Scientist: The target is reactive intermediate/imine deaminase: MKEVLFSKDAPVPIGPYSQAIKTGNLIFLSGQIGINPSTGSLFTTLEEQFHQIMKNIQAILKISNASLDSIIKTTIFITNMSEFPQINDLYKQYFTSSFPARSTVEVSKLPKSALIEIEAIAWAP

The starting binder is this nanobody: EVQLVESGGGVVQPGRSLRLSCAASGFSVSRAMMHWVRQAPGKGLEWIGNIVGIDFTEYNPSLKSLVTISRDDSTNTLYLQMNSLRAEDTAIYYCARGYGAVYKGISLYIKSDYWGKGTLVTVSS

Computed backbone of the complex, before any changes:
């Protein structure tokens, strides 16, 4: 069965997609960019965008009583691979037990000229 | 305080159209997932459709040719336009603020934190 998740504390969809879909114990989250859900504005720095992405993901997971530690896989899209060390420093701060499986890919462009986008898969019984 | 107040119900002849309103307060409908649901006499709840994000709508397949959901952000009001009304459309119509939906085959169960009190529509000669 399919469950659509929606959090008012994450950005509303700007296209034909759900913030997340849950099936069984797996949650598939749409890629998040660093948009403030209250203003709809993208933050300017990589660090601000990263922080907001994690807040958005956390808000969506909370709908199913899950947390960032429920994440089992992330895919990180960036526009500049030279930022990889800074991304690692930011990333490690958000996980308290084990780190998710991860891919990091450099892309030519992201929506709204974002510097970073993160999609996630979570396990939530 | 979150409130949802439906209006526009009443007695209407078969084949006519009717527009229902749902006035919301305590939150912005533009930042919510909003549902219309109905309950015919002696029957369970039937999901009609939703609107989320920037006017993305989804409808019960059995009703999608007969209904249109819209909203007016300036008045914070949700609408349900119903066309070609039939006796079987007699029901209490509710709006609800959602945080998800569960799809089990063709059946849909909404997850909602606030419901309106409903407005009665009677389709009769």
């Amino acid at each position: 069965m399919k469950e659509v998740l929606f959090s008012k504390d994450a950005p509303v969809p700007i296209g034909p997609y759900s913030q997340a879909i849950k099936t069984g114990n797996l949650i598939f989250l749409s890629g998040q960019i660093g948009i403030n859900p209250s203003t709809g504005s993208l933050f300017t720095t990589l660090e601000e965008q990263f922080h907001q992405i994690m807040k958005n993901i956390q808000a969506i997971l909370k709908i199913s009583n899950a947390s960032l530690d429920s994440i089992i896989k992330t895919t990180i899209f960036i526009t500049n691979m030279s930022e990889f060390p800074q991304i690692n420093d930011l990333y490690k701060q958000y996980f308290t037990s084990s780190f998710p499986a991860r891919s990091t890919v450099e892309v030519s462009k992201l929506p709204k000229s974002a510097l970073i986008e993160i999609e996630a898969i979570a396990w939530a019984p | 305080e979150v409130q949802l107040v439906e209006s526009g119900g009443g007695v209407v002849q078969p084949g006519r159209s009717l527009r229902l309103s749902c006035a919301a307060s305590g939150f912005s409908v533009s930042r919510a997932m909003m549902h219309w649901v109905r309950q015919a006499p002696g029957k369970g709840l039937e999901w009609i459709g939703n609107i989320v994000g920037i006017d993305f709508t989804e409808y019960n397949p059995s009703l999608k040719s007969l209904v249109t959901i819209s909203r007016d952000d300036s008045t914070n009001t949700l609408y349900l336009q119903m066309n070609s009304l039939r006796a079987e459309d007699t029901a209490i119509y509710y709006c609800a603020r959602g945080y998800g939906a569960v799809y089990k085959g063709i059946s849909l169960y909404i997850k909602s934190d606030y419901w309106g009190k409903g407005t009665l529509v009677t389709v009769s000669s």

Where do they meet?

Colleague: Mainly along the target's K2 to F6 strand. Numbering runs sequentially along each chain, without an antibody scheme. In the binder's CDR3 loop, Y99, A101 and Y103 form backbone hydrogen bonds with target F6, V4 and K2, respectively, while K111 makes a salt bridge with target E3. Binder M33 and V52 rest against target F6, and binder F56 covers the target's I14 to P16 loop. All structures and outcomes here are computed, not measured.

Scientist: What does G100->T do to the binder?

Colleague: Predicted affinity decreases sharply. The glycine grazes target V4 and F6, whereas the threonine variant has no reliable placement. A branched side chain may be awkward so near the paired backbones.

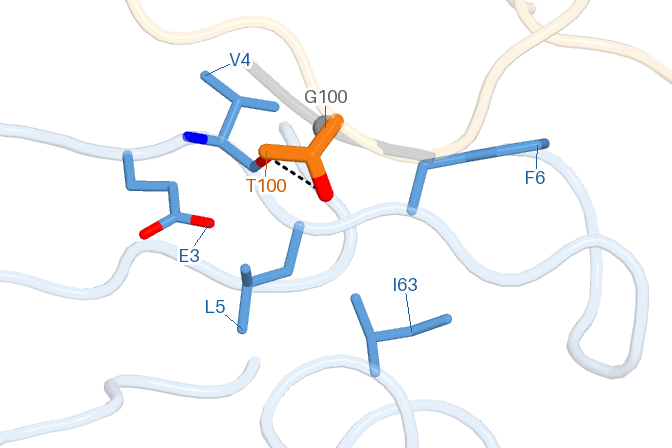
G100->T beside target E3 to F6 and I63, with the old side chain gray, the new one orange and target residues blue. Dashes in these pictures mark polar contacts in a single prediction; only those that persist from model to model count as bonds in the text.

Scientist: What about R31->S with K111->Y?

Colleague: That pair is predicted to bind far worse than the start. It removes the arginine skimming target V12, P37 and S38, along with the charge paired with target E3. No convincing complex emerges, and either substitution could be responsible.

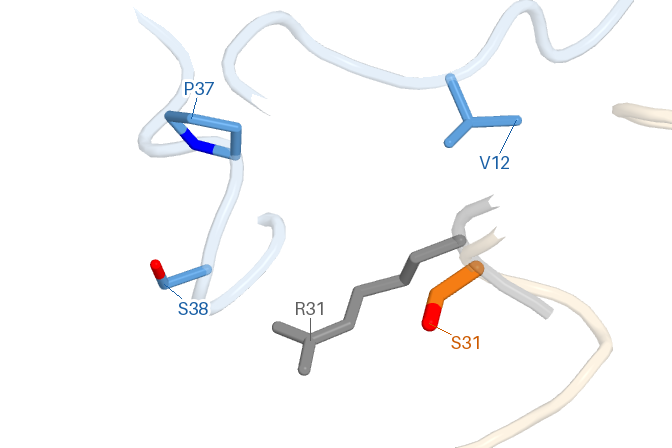
R31->S near target V12, P37 and S38.

Scientist: And Y103->F?

Colleague: It is predicted to weaken binding greatly. The tyrosine lies against target K2 and V4, and without its hydroxyl the nanobody's position becomes uncertain. The contacts don't explain this, since the hydrogen bond uses the backbone.

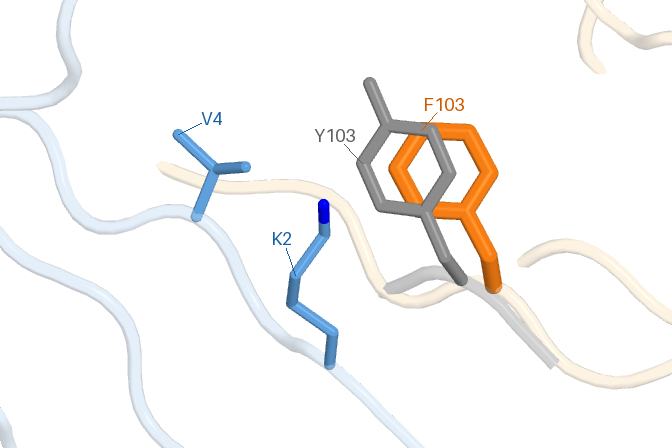
Y103->F beside target K2 and V4.

Scientist: How do F56->I and G100->L fare?

Colleague: This is expected to be a much weaker binder, with no dependable pose. Isoleucine may cover the target's I14 to P16 loop less well than a flat ring, or leucine may crowd the strand.

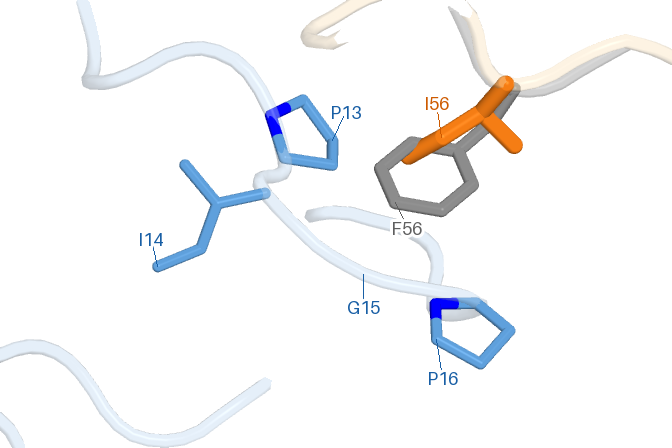
F56->I at the target's P13 to P16 loop.

Scientist: Suppose we combine R31->M, A101->V and K104->D.

Colleague: Predicted affinity increases, so this replaces the start as the reference, the best design so far, on which new rounds build. V101 keeps the backbone bond to target V4 and adds packing there, plausibly because valine is hydrophobic and suits strands. M31 stays peripheral, and D104 still meets target M1. Binder K111 gains packing on target E3, while binder I54 and Y103 lose theirs on target I14 and V4. No single substitution can take the credit.

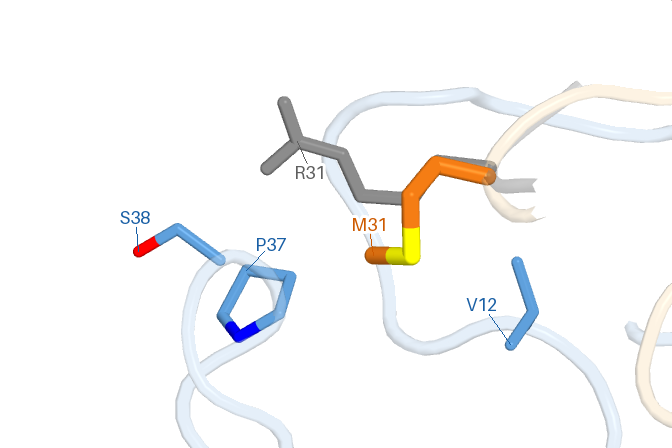
R31->M near target V12, P37 and S38.

Scientist: What happens with S30->T, G53->N and Y103->D?

Colleague: Predicted affinity is essentially unchanged, and the reference stays. Positions 30 and 53 still only brush the target's V12 to I14 stretch. D103 preserves the backbone bond to target K2, suggesting that a ring is dispensable in this combination.

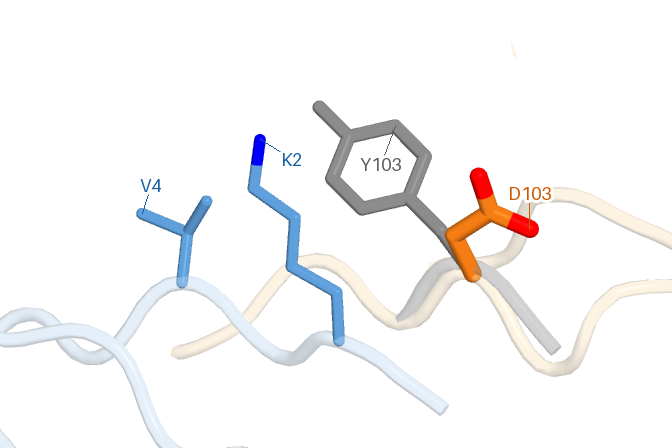
Y103->D beside target K2 and V4.

Scientist: And F56->L, R97->Q and G98->N?

Colleague: Together they are predicted to weaken binding severely. They replace the ring on the target loop and residues lightly touching target K8 and F6. Without a trustworthy pose, the cause stays open.

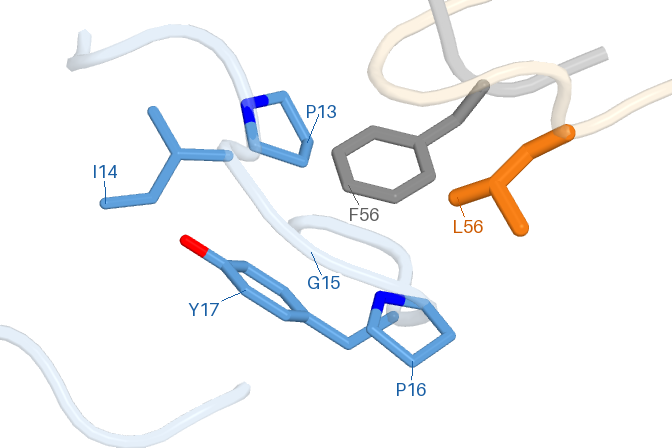
F56->L beside target P13 to Y17.

Scientist: How about Y99->I, V102->I and K111->R?

Colleague: The variant is predicted to bind worse. Yet I99 retains the contacts with target F6 and I63, and I102 those with target M1 and E3. R111 keeps the salt bridge and adds a hydrogen bond to the backbone of target I63. These contacts don't account for the decline.

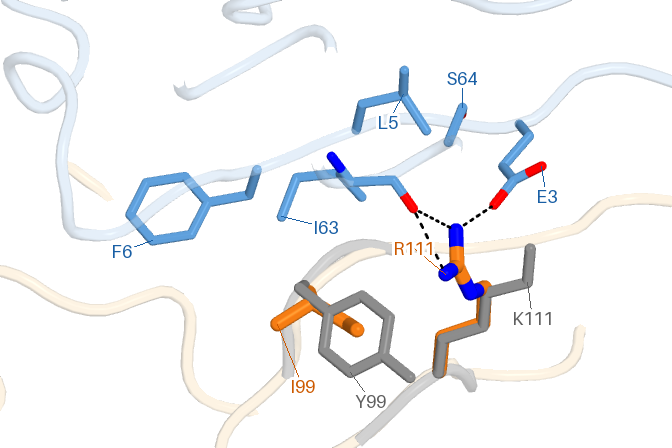
Y99->I and K111->R among target E3, F6 and I63.

Scientist: What comes of M33->L, V101->A and D104->K?

Colleague: Predicted affinity decreases. L33 still meets target F6, but A101 loses its packing on target V4, and K104 has no lasting hold on target M1. That fits a benefit from V101 or D104, although L33 could also matter.

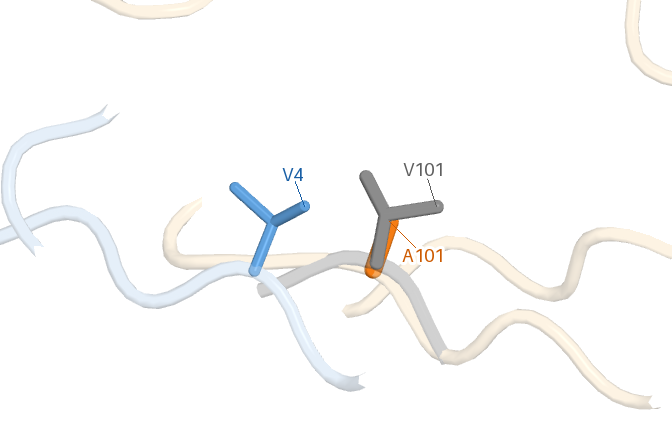
V101->A beside target V4.

Scientist: And A32->I alone?

Colleague: It is expected to be a far weaker binder. This CDR1 alanine sits just within reach of target F6, and with isoleucine no clear binding arrangement is found. There may be little room for bulk.

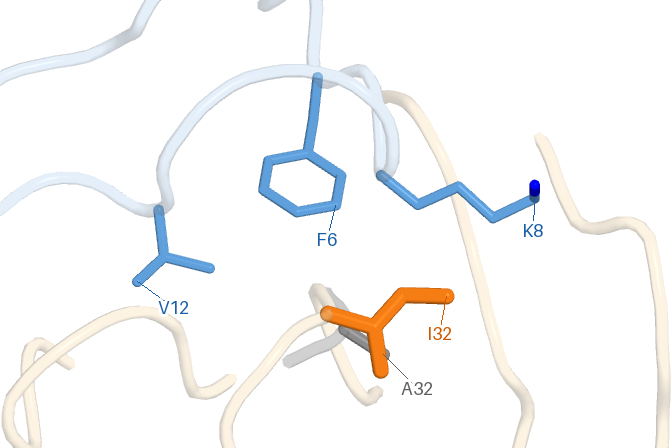
A32->I near target F6, K8 and V12.

Scientist: What about Y99->G, G100->A and K111->R?

Colleague: Predicted affinity decreases steeply, and the pose is uncertain. Glycine removes the side chain lying against target I63 and may loosen the backbone bonded to target F6, though this round cannot separate the substitutions.

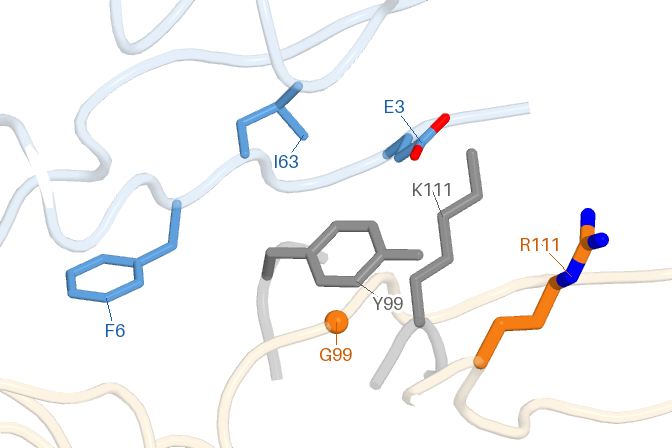
Y99->G and K111->R near target E3, F6 and I63, with the variant overlaid on the reference pose.

Scientist: Take G53->P, Y99->A and Y103->H.

Colleague: That design is predicted to bind much worse and cannot be placed reliably. Alanine may be too short to reach target I63, but proline could also distort CDR2 near target P13, and histidine's effect is unresolved.

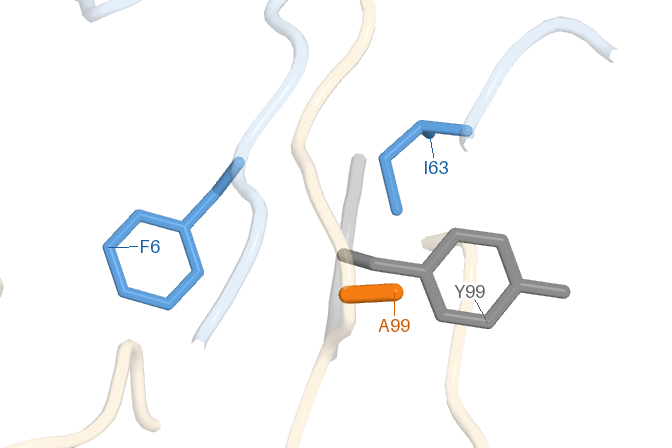
Y99->A near target F6 and I63, with the variant overlaid on the reference pose.

Scientist: What does G100->A do by itself?

Colleague: It is predicted to strengthen binding, and joins the reference. Alanine keeps the light touch on target V4 and adds one on target L5, although binder K111 loses packing on target E3. A methyl group may fit where threonine's branch doesn't, while steadying the backbone. The earlier loss with Y99->G and K111->R therefore probably comes from those substitutions or the combination.

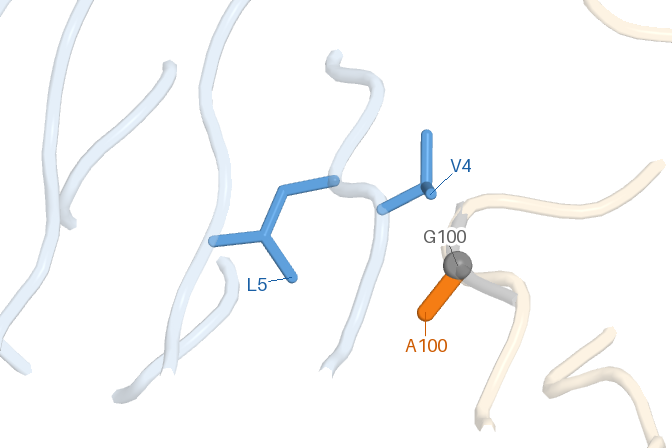
G100->A beside target V4 and L5.

Scientist: And V102->I with L108->P?

Colleague: This is expected to be a stronger binder, and both substitutions carry forward. I102 lies against target M1 and E3, as valine does, position 108 has no persistent target contact either way, and D104 loses its packing on target M1. The contacts offer no clear explanation, though proline might stiffen CDR3 usefully.

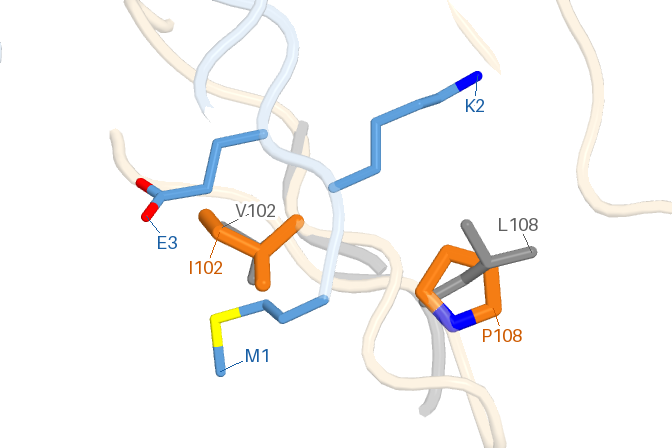
V102->I and L108->P with target M1, K2 and E3.

Scientist: How do S30->G and G98->A compare?

Colleague: They are predicted to weaken binding. Their glancing contacts with target V12 and F6 persist, so the reason isn't evident at the interface.

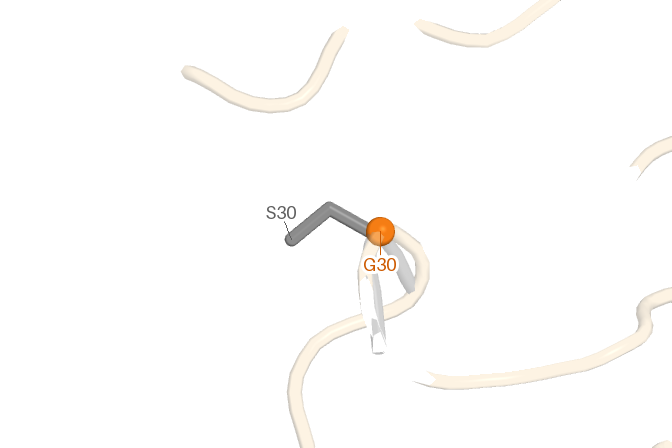
S30->G, with no target residue near enough to be drawn.

Scientist: What about S30->R, M31->T and V101->Y?

Colleague: Predicted affinity decreases greatly, leaving no credible pose. Tyrosine may be too large where position 101 pairs with target V4, but the CDR1 changes near target V12 could contribute.

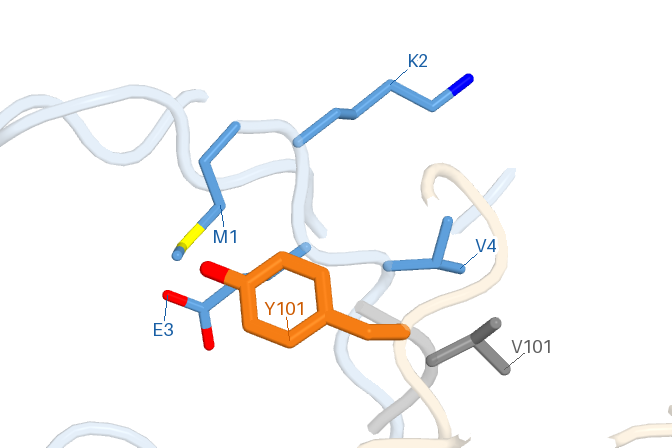
V101->Y beside target M1 to V4, with the variant overlaid on the reference pose.

Scientist: And A32->F with V52->L?

Colleague: The pair is predicted to bind far worse. F32 now presses on target K8, and L52 reaches target P13 as well as F6, but binder I54 loses its packing on target I14. The added bulk may shift the loops, consistent with the result for A32->I.

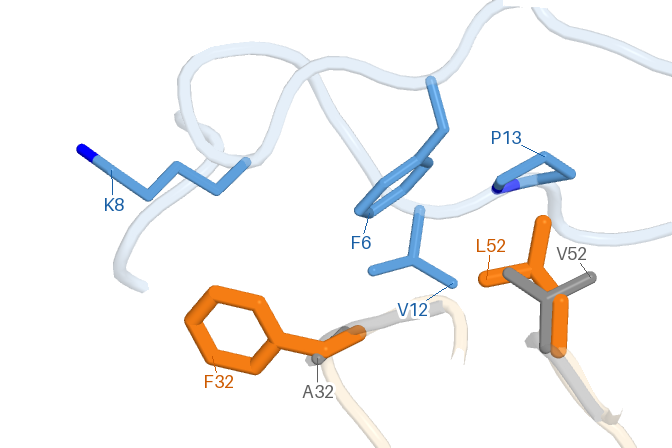
V52->L and A32->F among target F6, K8, V12 and P13.

Scientist: What do F56->L and I102->K do?

Colleague: The result is expected to be a weaker binder. L56 keeps target G15 and P16 but loses I14, and K102 keeps target E3 but loses M1. Binder A100 gains packing on target E3, which apparently doesn't offset the lost hydrophobic contact.

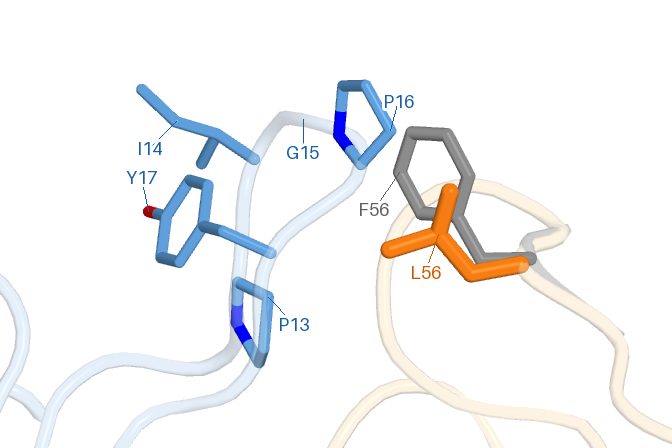
F56->L beside target P13 to Y17.

Scientist: Which design is best overall?

Colleague: The one carrying R31->M, G100->A, A101->V, V102->I, K104->D and L108->P. It is predicted to bind far better than the start, with moderate confidence in its interface. Its sequence is: EVQLVESGGGVVQPGRSLRLSCAASGFSVSMAMMHWVRQAPGKGLEWIGNIVGIDFTEYNPSLKSLVTISRDDSTNTLYLQMNSLRAEDTAIYYCARGYAVIYDGISPYIKSDYWGKGTLVTVSS

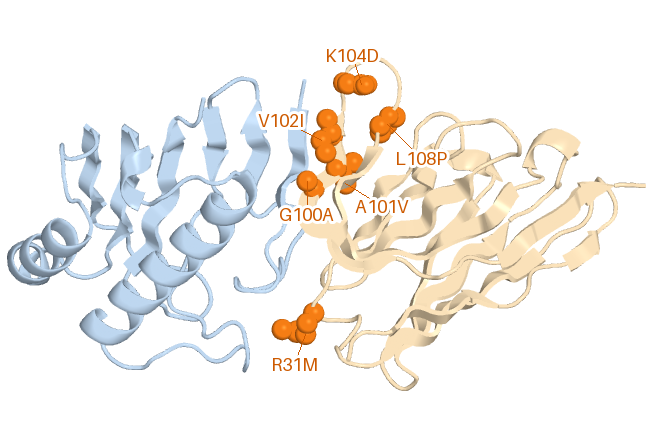
The whole final complex, with the target pale blue, the binder pale orange and side chains that differ from the start as orange spheres.

Scientist: So what does this target want from a binder?

Colleague: The predictions favor a CDR3 whose backbone pairs with target F6, V4 and K2 through positions 99, 101 and 103. Along it, they favor tyrosine at 99 against target I63, alanine at 100, and branched hydrophobic residues at 101 and 102, with K111 opposite target E3. Binder M33 and V52 supply hydrophobic contact with target F6, while I54 and an aromatic F56 cover the target's I14 to P16 loop. Only alanine at 100 is isolated as a gain.

They disfavor bulk at binder position 32, branching at 100 and, at least in the starting design, phenylalanine at 103. Less certainly, because other substitutions accompany those changes, they argue against giving up the rings at 56 and 99.